Interviewer: The target is the alphaproteobacterial hydrogenase expression/formation protein HupG, possibly just one domain of it: MPSALVRALNERAHLPVVDETNIDAFLAPAAGEPDNAVLFFTGDPAQRPEADDVAVVLPELMQVFRGRLRGAVVRRATEDKLKARFNVVVMPSLVVTRRDQPVGVLGKIRDWSEYVEKISAWLSPDVPVMVSSGGPKVEITHAGKEIAR

The starting design is an 81-residue minibinder: MSEEARALREVFERLRRRRPRRARPYGDDAEAFVRDFERRIAEARDPLEVLAIRIIMFLYGQAKVPYGEVEEEFERFVARR

Predicted structure:
């Protein structure tokens, strides 16, 4: 069960909870929505008390980047299924994406200035996306019919 | 008061005991930083958000929020319950 602070991200700060069934829809921006999102991988709350530290920071980051960044919490039960796709090695982590591709990862709790500096830089459209640690997917996903998923 | 307040207390206690190595305040413009924080606190919709903002100020080590102010805010928040 997620901690009270992680639940508050959805219940009070209105960040959606995503899992393998809806994350691609979340990452695809609707008209007028920004290309960038941040995904919060929390980890097991019994083993990762730092998840609460990040949960305190995330709503304020959403305020700083309002209009440029959409945010979501990854459902804990599915984090292991998604972590390789988004280059998450340690939890908690914040992953910044451009559309469905990770552009940067901030593992563990960081200084406020590091969050603001790194996320600001990663919102640039010139930033290259990261290579997925889940193996080579480019030949399958873009050369063929992967769009039909 | 709820699990949220207890969890925030644990976050604050963990940070206070660890004394995090945090970045300096934003540049030379500390007054702009204070004004931005005052605006964020005025815009906050509930006391939990105010507490979270003060903890973030502590995480960053920003000069305008001493340890005592965070502890005092917690005591007021807990005492309401």
């Amino acid at each position: 069960m997620p901690s009270a602070l992680v639940r508050a991200l959805n219940e009070r700060a209105h960040l959606p909870v995503v899992d393998e069934t809806n994350i691609d829809a979340f990452l695809a921006p609707a008209a007028g929505e920004p290309d960038n999102a941040v995904l919060f991988f929390t980890g097991d709350p019994a083993q990762r008390p730092e998840a609460d530290d990040v949960a305190v920071v995330l709503p304020e980051l959403m305020q700083v980047f309002r209009g440029r960044l959409r945010g979501a919490v990854v459902r804990r039960a599915t984090e292991d299924k998604l972590k390789a796709r988004f280059n998450v090695v340690v939890m908690p982590s914040l992953v910044v994406t451009r559309r469905d591709q990770p552009v940067g990862v901030l593992g563990k709790i960081r200084d406020w200035s590091e969050y603001v500096e790194k996320i600001s830089a990663w919102l640039s459209p010139d930033v290259p996306v990261m290579v997925s640690s889940g193996g080579p997917k480019v030949e399958i996903t873009h050369a063929g019919k992967e769009i039909a998923r | 008061m709820s699990e949220e307040a207890r969890a925030l207390r644990e976050v604050f206690e963990r940070l206070r005991r660890r004394r995090p190595r945090r970045a300096r305040p934003y540049g030379d413009d500390a007054e702009a930083f204070v004004r931005d924080f005052e605006r964020r606190i005025a815009e906050a919709r509930d006391p939990l958000e105010v507490l979270a903002i003060r903890i973030i100020m502590f995480l960053y080590g920003q000069a305008k929020v001493p340890y005592g102010e965070v502890e005092e805010e917690f005591e007021r928040f807990v005492a309401r319950r």

Where do they meet?

Designer: Every structure and effect here is predicted, with no binding measurements behind it. The binder's first helix lies against target Leu5, Arg12 and the stretch from Pro49 to Val56. Its third helix covers target Val56, Val57, Glu60 and Trp112. Each mutant is compared with the incumbent, the best design so far.

Interviewer: Binder Ala23, in a loop, has no steady target contact. Does Ala23Val weaken or strengthen predicted binding?

Designer: Neither; it's about steady. Valine finds no lasting partner either. Binder Arg18 loses its salt bridge to target Glu50, and binder Tyr26 leaves target Ser113, apparently at little cost. The starting design stays.

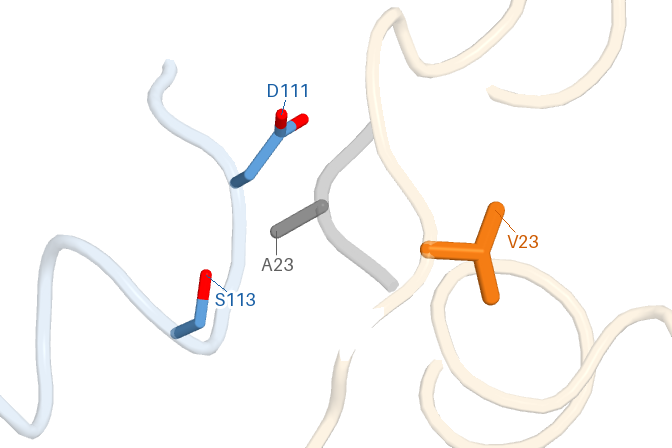
Ala23Val near target Asp111 and Ser113, with the old side chain gray, the new one orange and target residues blue. Each close-up shows one of several predicted models, with close polar atoms joined by dashes; only those that persist from model to model count as bonds in the text.

Interviewer: Binder Leu59, in the third helix, grazes target Val57 and Asp111. True or false: Leu59Tyr is predicted to bind less tightly than the incumbent.

Designer: False; it's predicted to bind more tightly and becomes the incumbent. Tyrosine only brushes Asp111, and those same Arg18 and Tyr26 contacts disappear, so the contacts don't explain the gain. A ring with a polar tip may suit this partly polar patch.

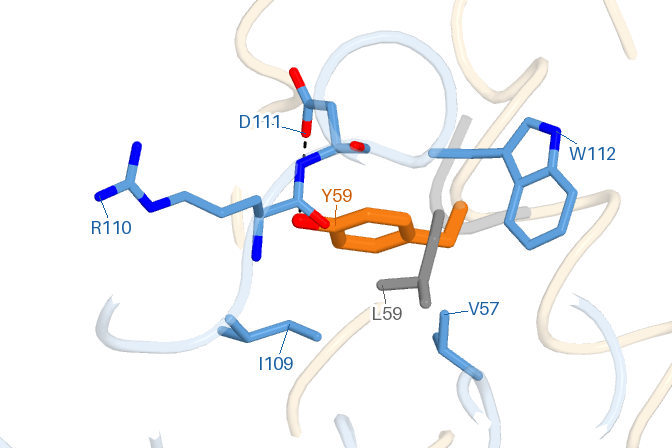
Leu59Tyr with target Val57, Ile109, Arg110, Asp111 and Trp112.

Interviewer: Binder Ala7, in the first helix, rests on target Leu5. Choose a label for Ala7Glu: beneficial, detrimental or neutral.

Designer: Detrimental, in the prediction, and the mutant has no reliable placement on the target. A longer, charged side chain probably fits poorly against that leucine.

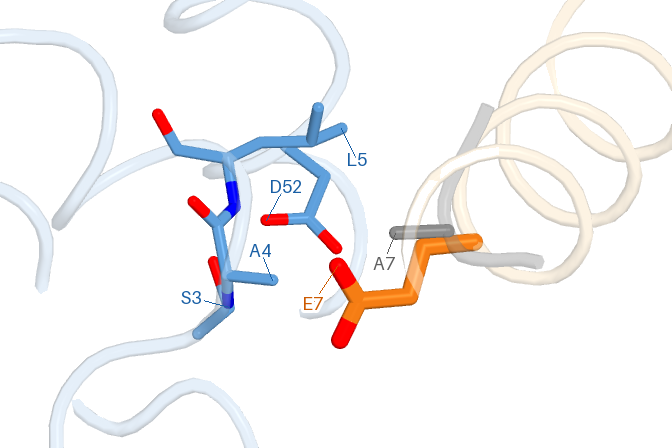
Ala7Glu overlaid on the earlier pose, with target Ala4, Leu5 and Asp52.

Interviewer: Binder Arg14, also in the first helix, lies against target Pro49, hydrogen-bonds to its backbone and forms a salt bridge with target Asp53. Should I expect Arg14His to leave binding intact, or change it?

Designer: Expect a large change for the worse, with no dependable pose. Histidine is shorter and mostly uncharged, so it probably can't serve both partners.

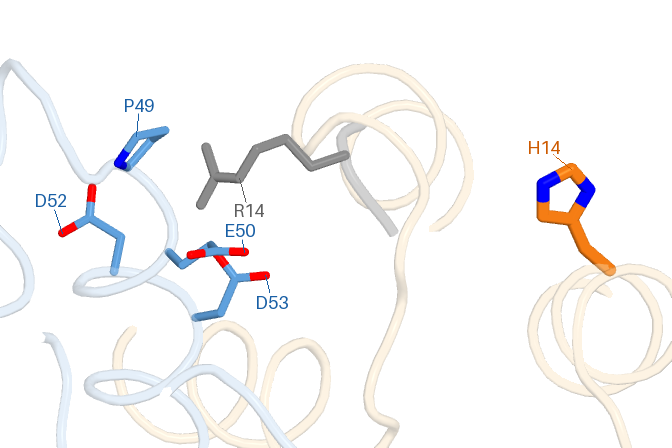
Arg14His overlaid on the earlier pose, with target Pro49, Glu50, Asp52 and Asp53.

Interviewer: Does Arg14Phe, replacing that same link to Pro49 and Asp53, weaken or strengthen binding?

Designer: It weakens predicted binding sharply, leaving the arrangement uncertain. Phenylalanine could in principle stack on proline, but its ring offers neither charge nor a hydrogen-bond donor. Packing alone seems insufficient.

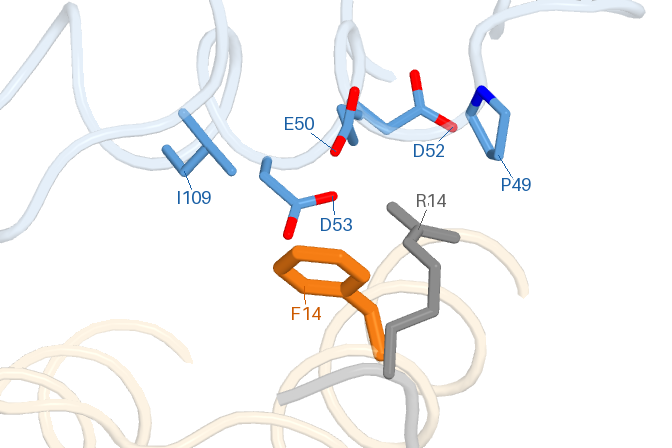
Arg14Phe overlaid on the earlier pose, with target Pro49, Asp53 and Ile109.

Interviewer: Binder Glu4, early in the first helix, touches target Leu5 and pairs with target Arg12. True or false: Glu4Arg binds less tightly.

Designer: True, as modelled, and no convincing pose emerges. The likely cause is that an attraction to Arg12 becomes a repulsion.

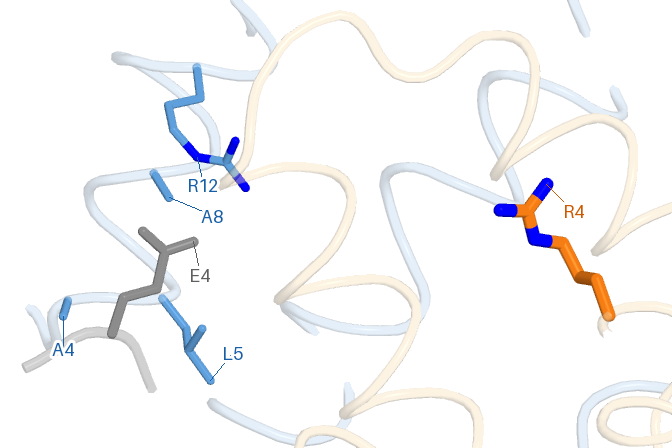
Glu4Arg overlaid on the earlier pose, with target Leu5, Ala8 and Arg12.

Interviewer: Back to binder Ala7, against target Leu5. Which label fits Ala7Val?

Designer: Detrimental, by prediction, with the docking in doubt. Valine is uncharged, so charge can't explain both losses here. I infer that room is tight, though valine's weaker preference for helices could contribute.

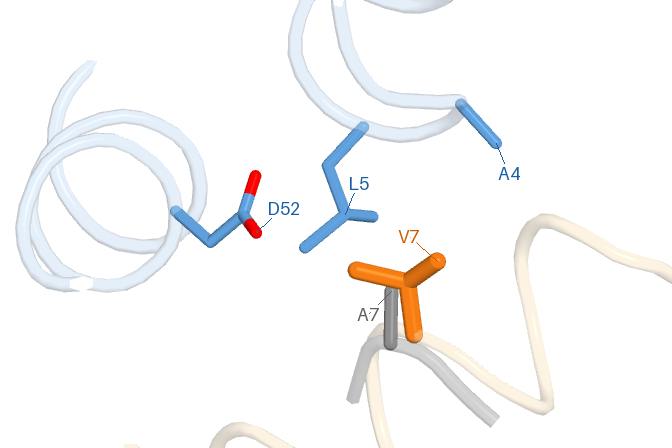
Ala7Val with target Ala4, Leu5 and Asp52.

Interviewer: Binder Val11, midway along the first helix, nestles against target Asp52, Asp53 and Val56. Should Val11Arg leave binding intact?

Designer: No, predicted binding gets much worse, and the mutant has no settled position. Two aspartates might seem to invite arginine, but the space probably suits a compact, nonpolar side chain. Complementary charge helps only if the residue fits.

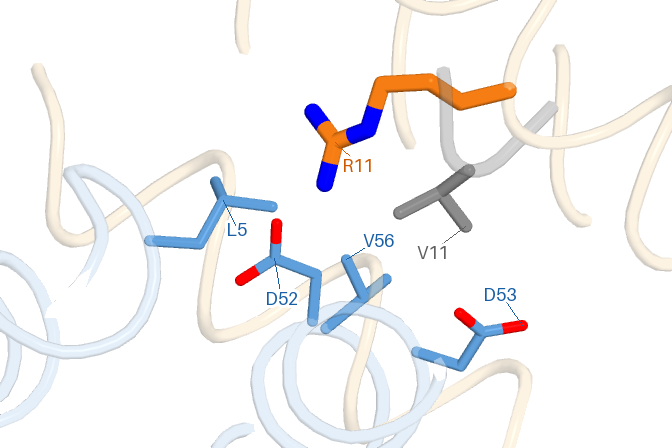
Val11Arg overlaid on the earlier pose, with target Asp52, Asp53 and Val56.

Interviewer: Binder Arg22, in the loop after that helix, only skims target Asp111. Does Arg22Ala weaken or strengthen binding?

Designer: It weakens it greatly in the prediction, and the pose becomes unreliable. So faint a contact hardly explains that. Arginine may support the loop's shape or attract the acidic surface from a distance.

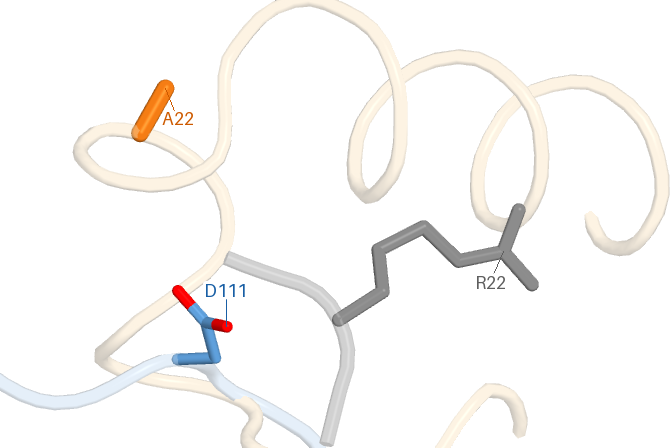
Arg22Ala overlaid on the earlier pose, with target Asp111.

Interviewer: Now Arg14Gln, at the binder residue that holds target Pro49 and Asp53. True or false: it binds less tightly.

Designer: True; computed binding is far weaker, without a trustworthy pose. Glutamine can donate hydrogen bonds but can't form the salt bridge. Taken with histidine and phenylalanine, this suggests the position needs arginine's reach and charge together.

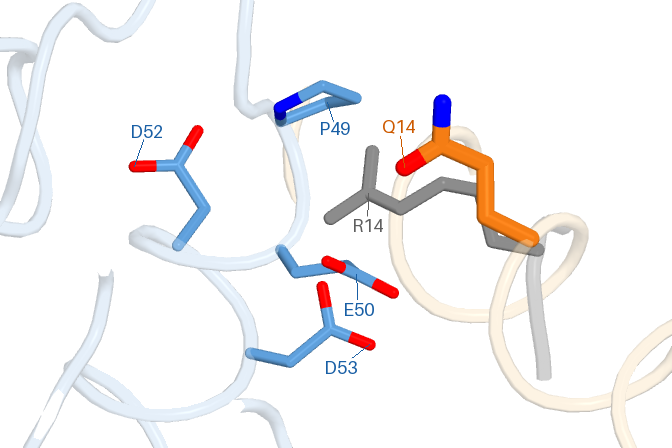
Arg14Gln overlaid on the earlier pose, with target Pro49, Glu50, Asp52 and Asp53.

Interviewer: How would you label Glu4Lys, at the binder's contact with target Leu5 and Arg12?

Designer: Strongly detrimental, the prediction says, and no clear binding mode remains. Both positive replacements lose, which points to a preference for an acid facing Arg12.

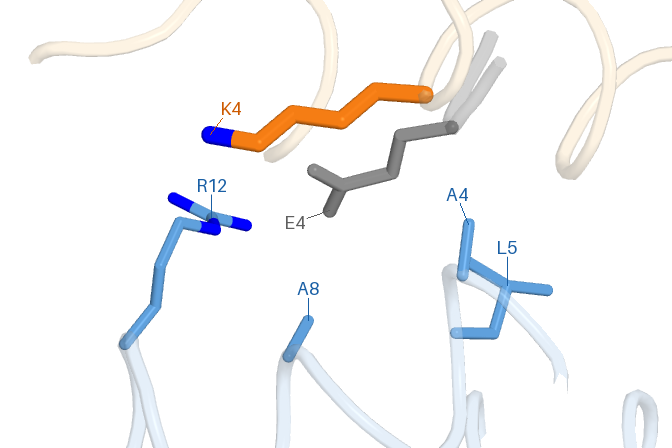
Glu4Lys overlaid on the earlier pose, with target Leu5, Ala8 and Arg12.

Interviewer: Binder Arg54, in the third helix, makes no lasting target contact. Should I expect Arg54Ala to change binding?

Designer: Expect a change for the worse, with an uncertain pose. Interface contacts offer no explanation. Perhaps arginine steadies the binder's own fold.

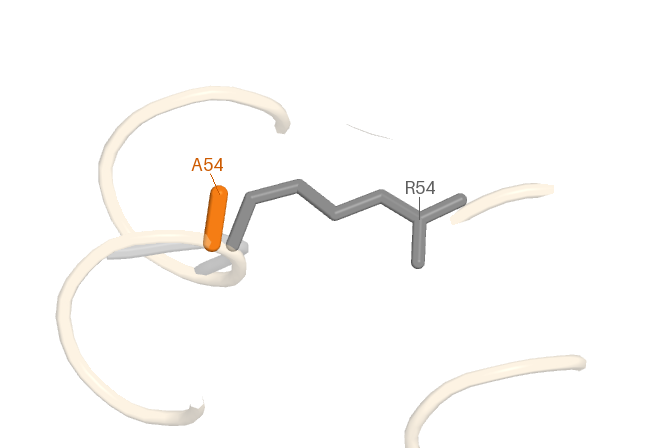
Arg54Ala, with no target residue near enough to draw.

Interviewer: Binder Tyr60, late in the third helix, leans on target Trp112. Does Tyr60Ser weaken or strengthen binding?

Designer: It strengthens predicted binding greatly, and this mutant, which retains Tyr59, becomes the incumbent. Serine still sits against Trp112. Binder Leu15 gains contact with target Ile109, and binder Glu49 is no longer close to the like charge of target Glu60. Removing the bulky ring plausibly lets the binder settle into a better fit.

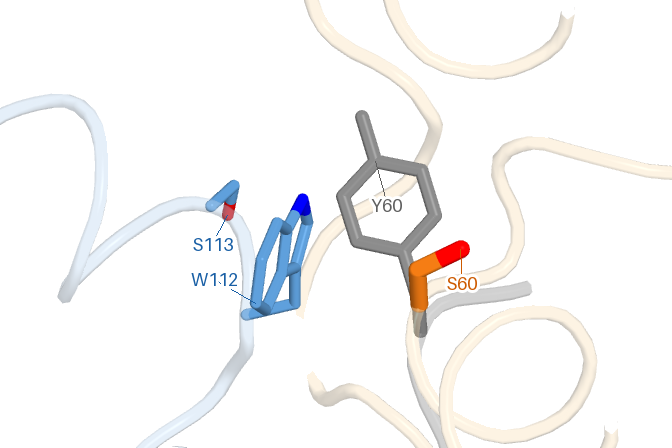
Tyr60Ser with target Trp112 and Ser113.

Interviewer: In this incumbent, binder Arg22 lightly brushes target Asp111 and Ser113. True or false: Arg22Asp binds less tightly.

Designer: True, and the predicted loss is large. Aspartate keeps no steady target contact. Repulsion from Asp111 is possible, but neutral alanine also lost badly, so the shared cause is more likely the missing arginine.

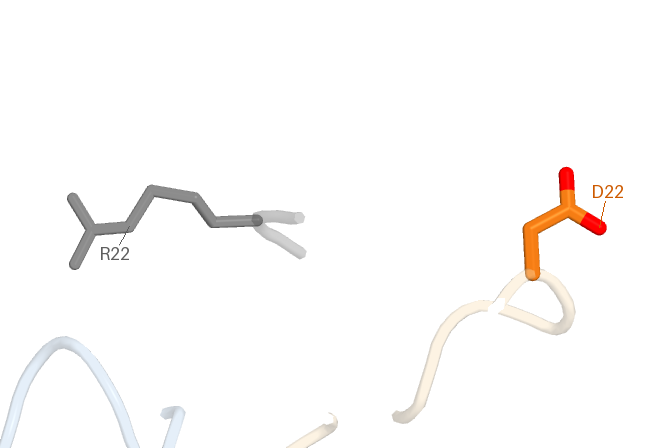
Arg22Asp with the old binder overlaid on the new pose and no target residue near enough to draw.

Interviewer: Binder Ile56, in the third helix, presses against target Val56, Val57, Glu60 and Trp112. Is Ile56Ala beneficial, detrimental or neutral?

Designer: Beneficial, as computed, so it joins Tyr59 and Ser60 in the incumbent. Alanine keeps only the Glu60 contact, and binder Leu8 loses target Val56. But binder Pro20 now meets target Asp111, binder Asp36 meets target Gln63, and binder Glu49 meets target Arg12. I infer that a smaller side chain here lets other parts of the binder approach.

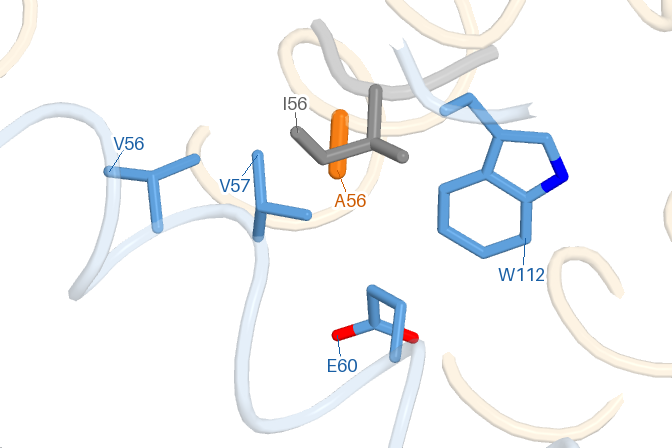
Ile56Ala with target Val56, Val57, Glu60 and Trp112.

Interviewer: Binder Gln62, in the loop after the third helix, lies against target Trp112. Should Gln62Lys leave binding intact?

Designer: No, expect it to get much worse. Lysine has no stable contact, and binder Phe33 also loses Trp112. The new Pro20 and Glu49 contacts vanish too. Glutamine's flat, neutral amide may sit on the tryptophan in a way that helps position the whole binder.

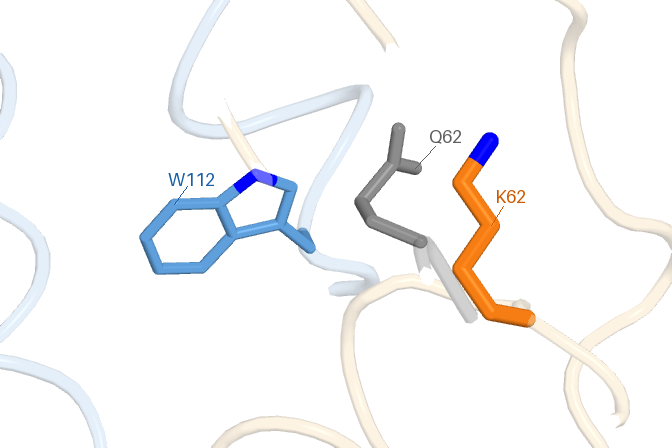
Gln62Lys with target Trp112.

Interviewer: Binder Ser60 also rests on target Trp112. Does Ser60Gly weaken or strengthen binding?

Designer: It weakens predicted binding severely. Glycine hardly reaches Trp112, binder Gln62 loses that residue, and binder Tyr59 loses target Arg110, although binder Ala56 gains target Val56. Tyrosine seems too large here and glycine too small, or too flexible for the helix.

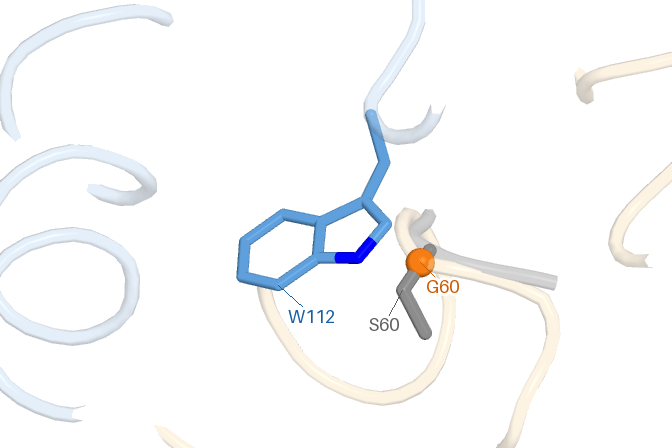
Ser60Gly with target Trp112.

Interviewer: By now binder Tyr59 contacts target Val57, Ile109, Arg110 and Asp111, and hydrogen-bonds to the Arg110 backbone. True or false: Tyr59Glu binds less tightly.

Designer: True; modelled binding falls a long way, and no credible pose is left. Glutamate probably can't replace the ring's packing or the hydroxyl's hydrogen bond, and it brings negative charge near Asp111.

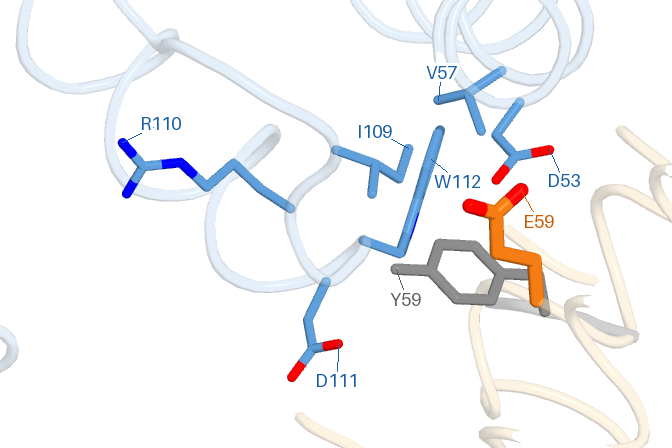
Tyr59Glu with target Val57, Ile109, Arg110 and Asp111.

Interviewer: Which design comes out best overall?

Designer: The one carrying Leu59Tyr, Tyr60Ser and Ile56Ala. It's predicted to bind far better than the start, with a confidently modelled interface: MSEEARALREVFERLRRRRPRRARPYGDDAEAFVRDFERRIAEARDPLEVLAIRIAMFYSGQAKVPYGEVEEEFERFVARR

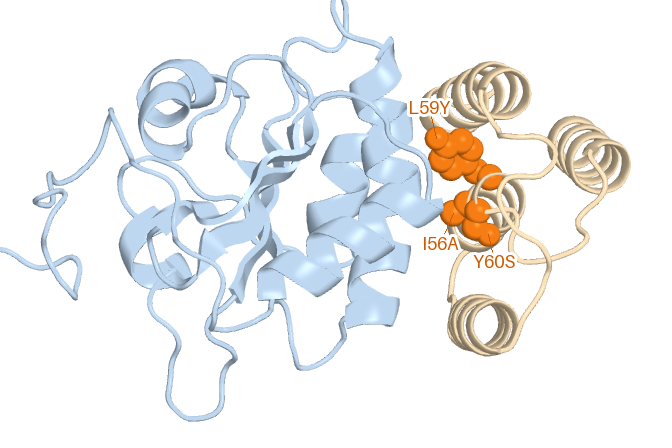
The whole final complex, target pale blue and binder pale orange, with side chains that differ from the start as orange spheres.

Interviewer: What does this target want from a binder?

Designer: Along the binder's first helix, the predictions favor acidic Glu4 facing target Arg12, small Ala7 against target Leu5, compact Val11 by target Val56, and Arg14 joining target Pro49 and Asp53.

Around the third helix, they favor Tyr59 against the target's Ile109 to Asp111 loop, small side chains at binder positions 56 and 60, and Gln62 on target Trp112. In the final model, the binder's second helix contributes too, with Phe33 and Phe37 on Trp112, Asp36 paired with target Arg66 and Arg40 with target Glu60, though no swap tests those positions.

The predictions argue against positive charge at binder positions 4 and 62, larger residues at 7 and 11, an acid at 59, glycine at 60, and replacing Arg14. They also favor keeping binder Arg22 and Arg54, despite how little either touches the target.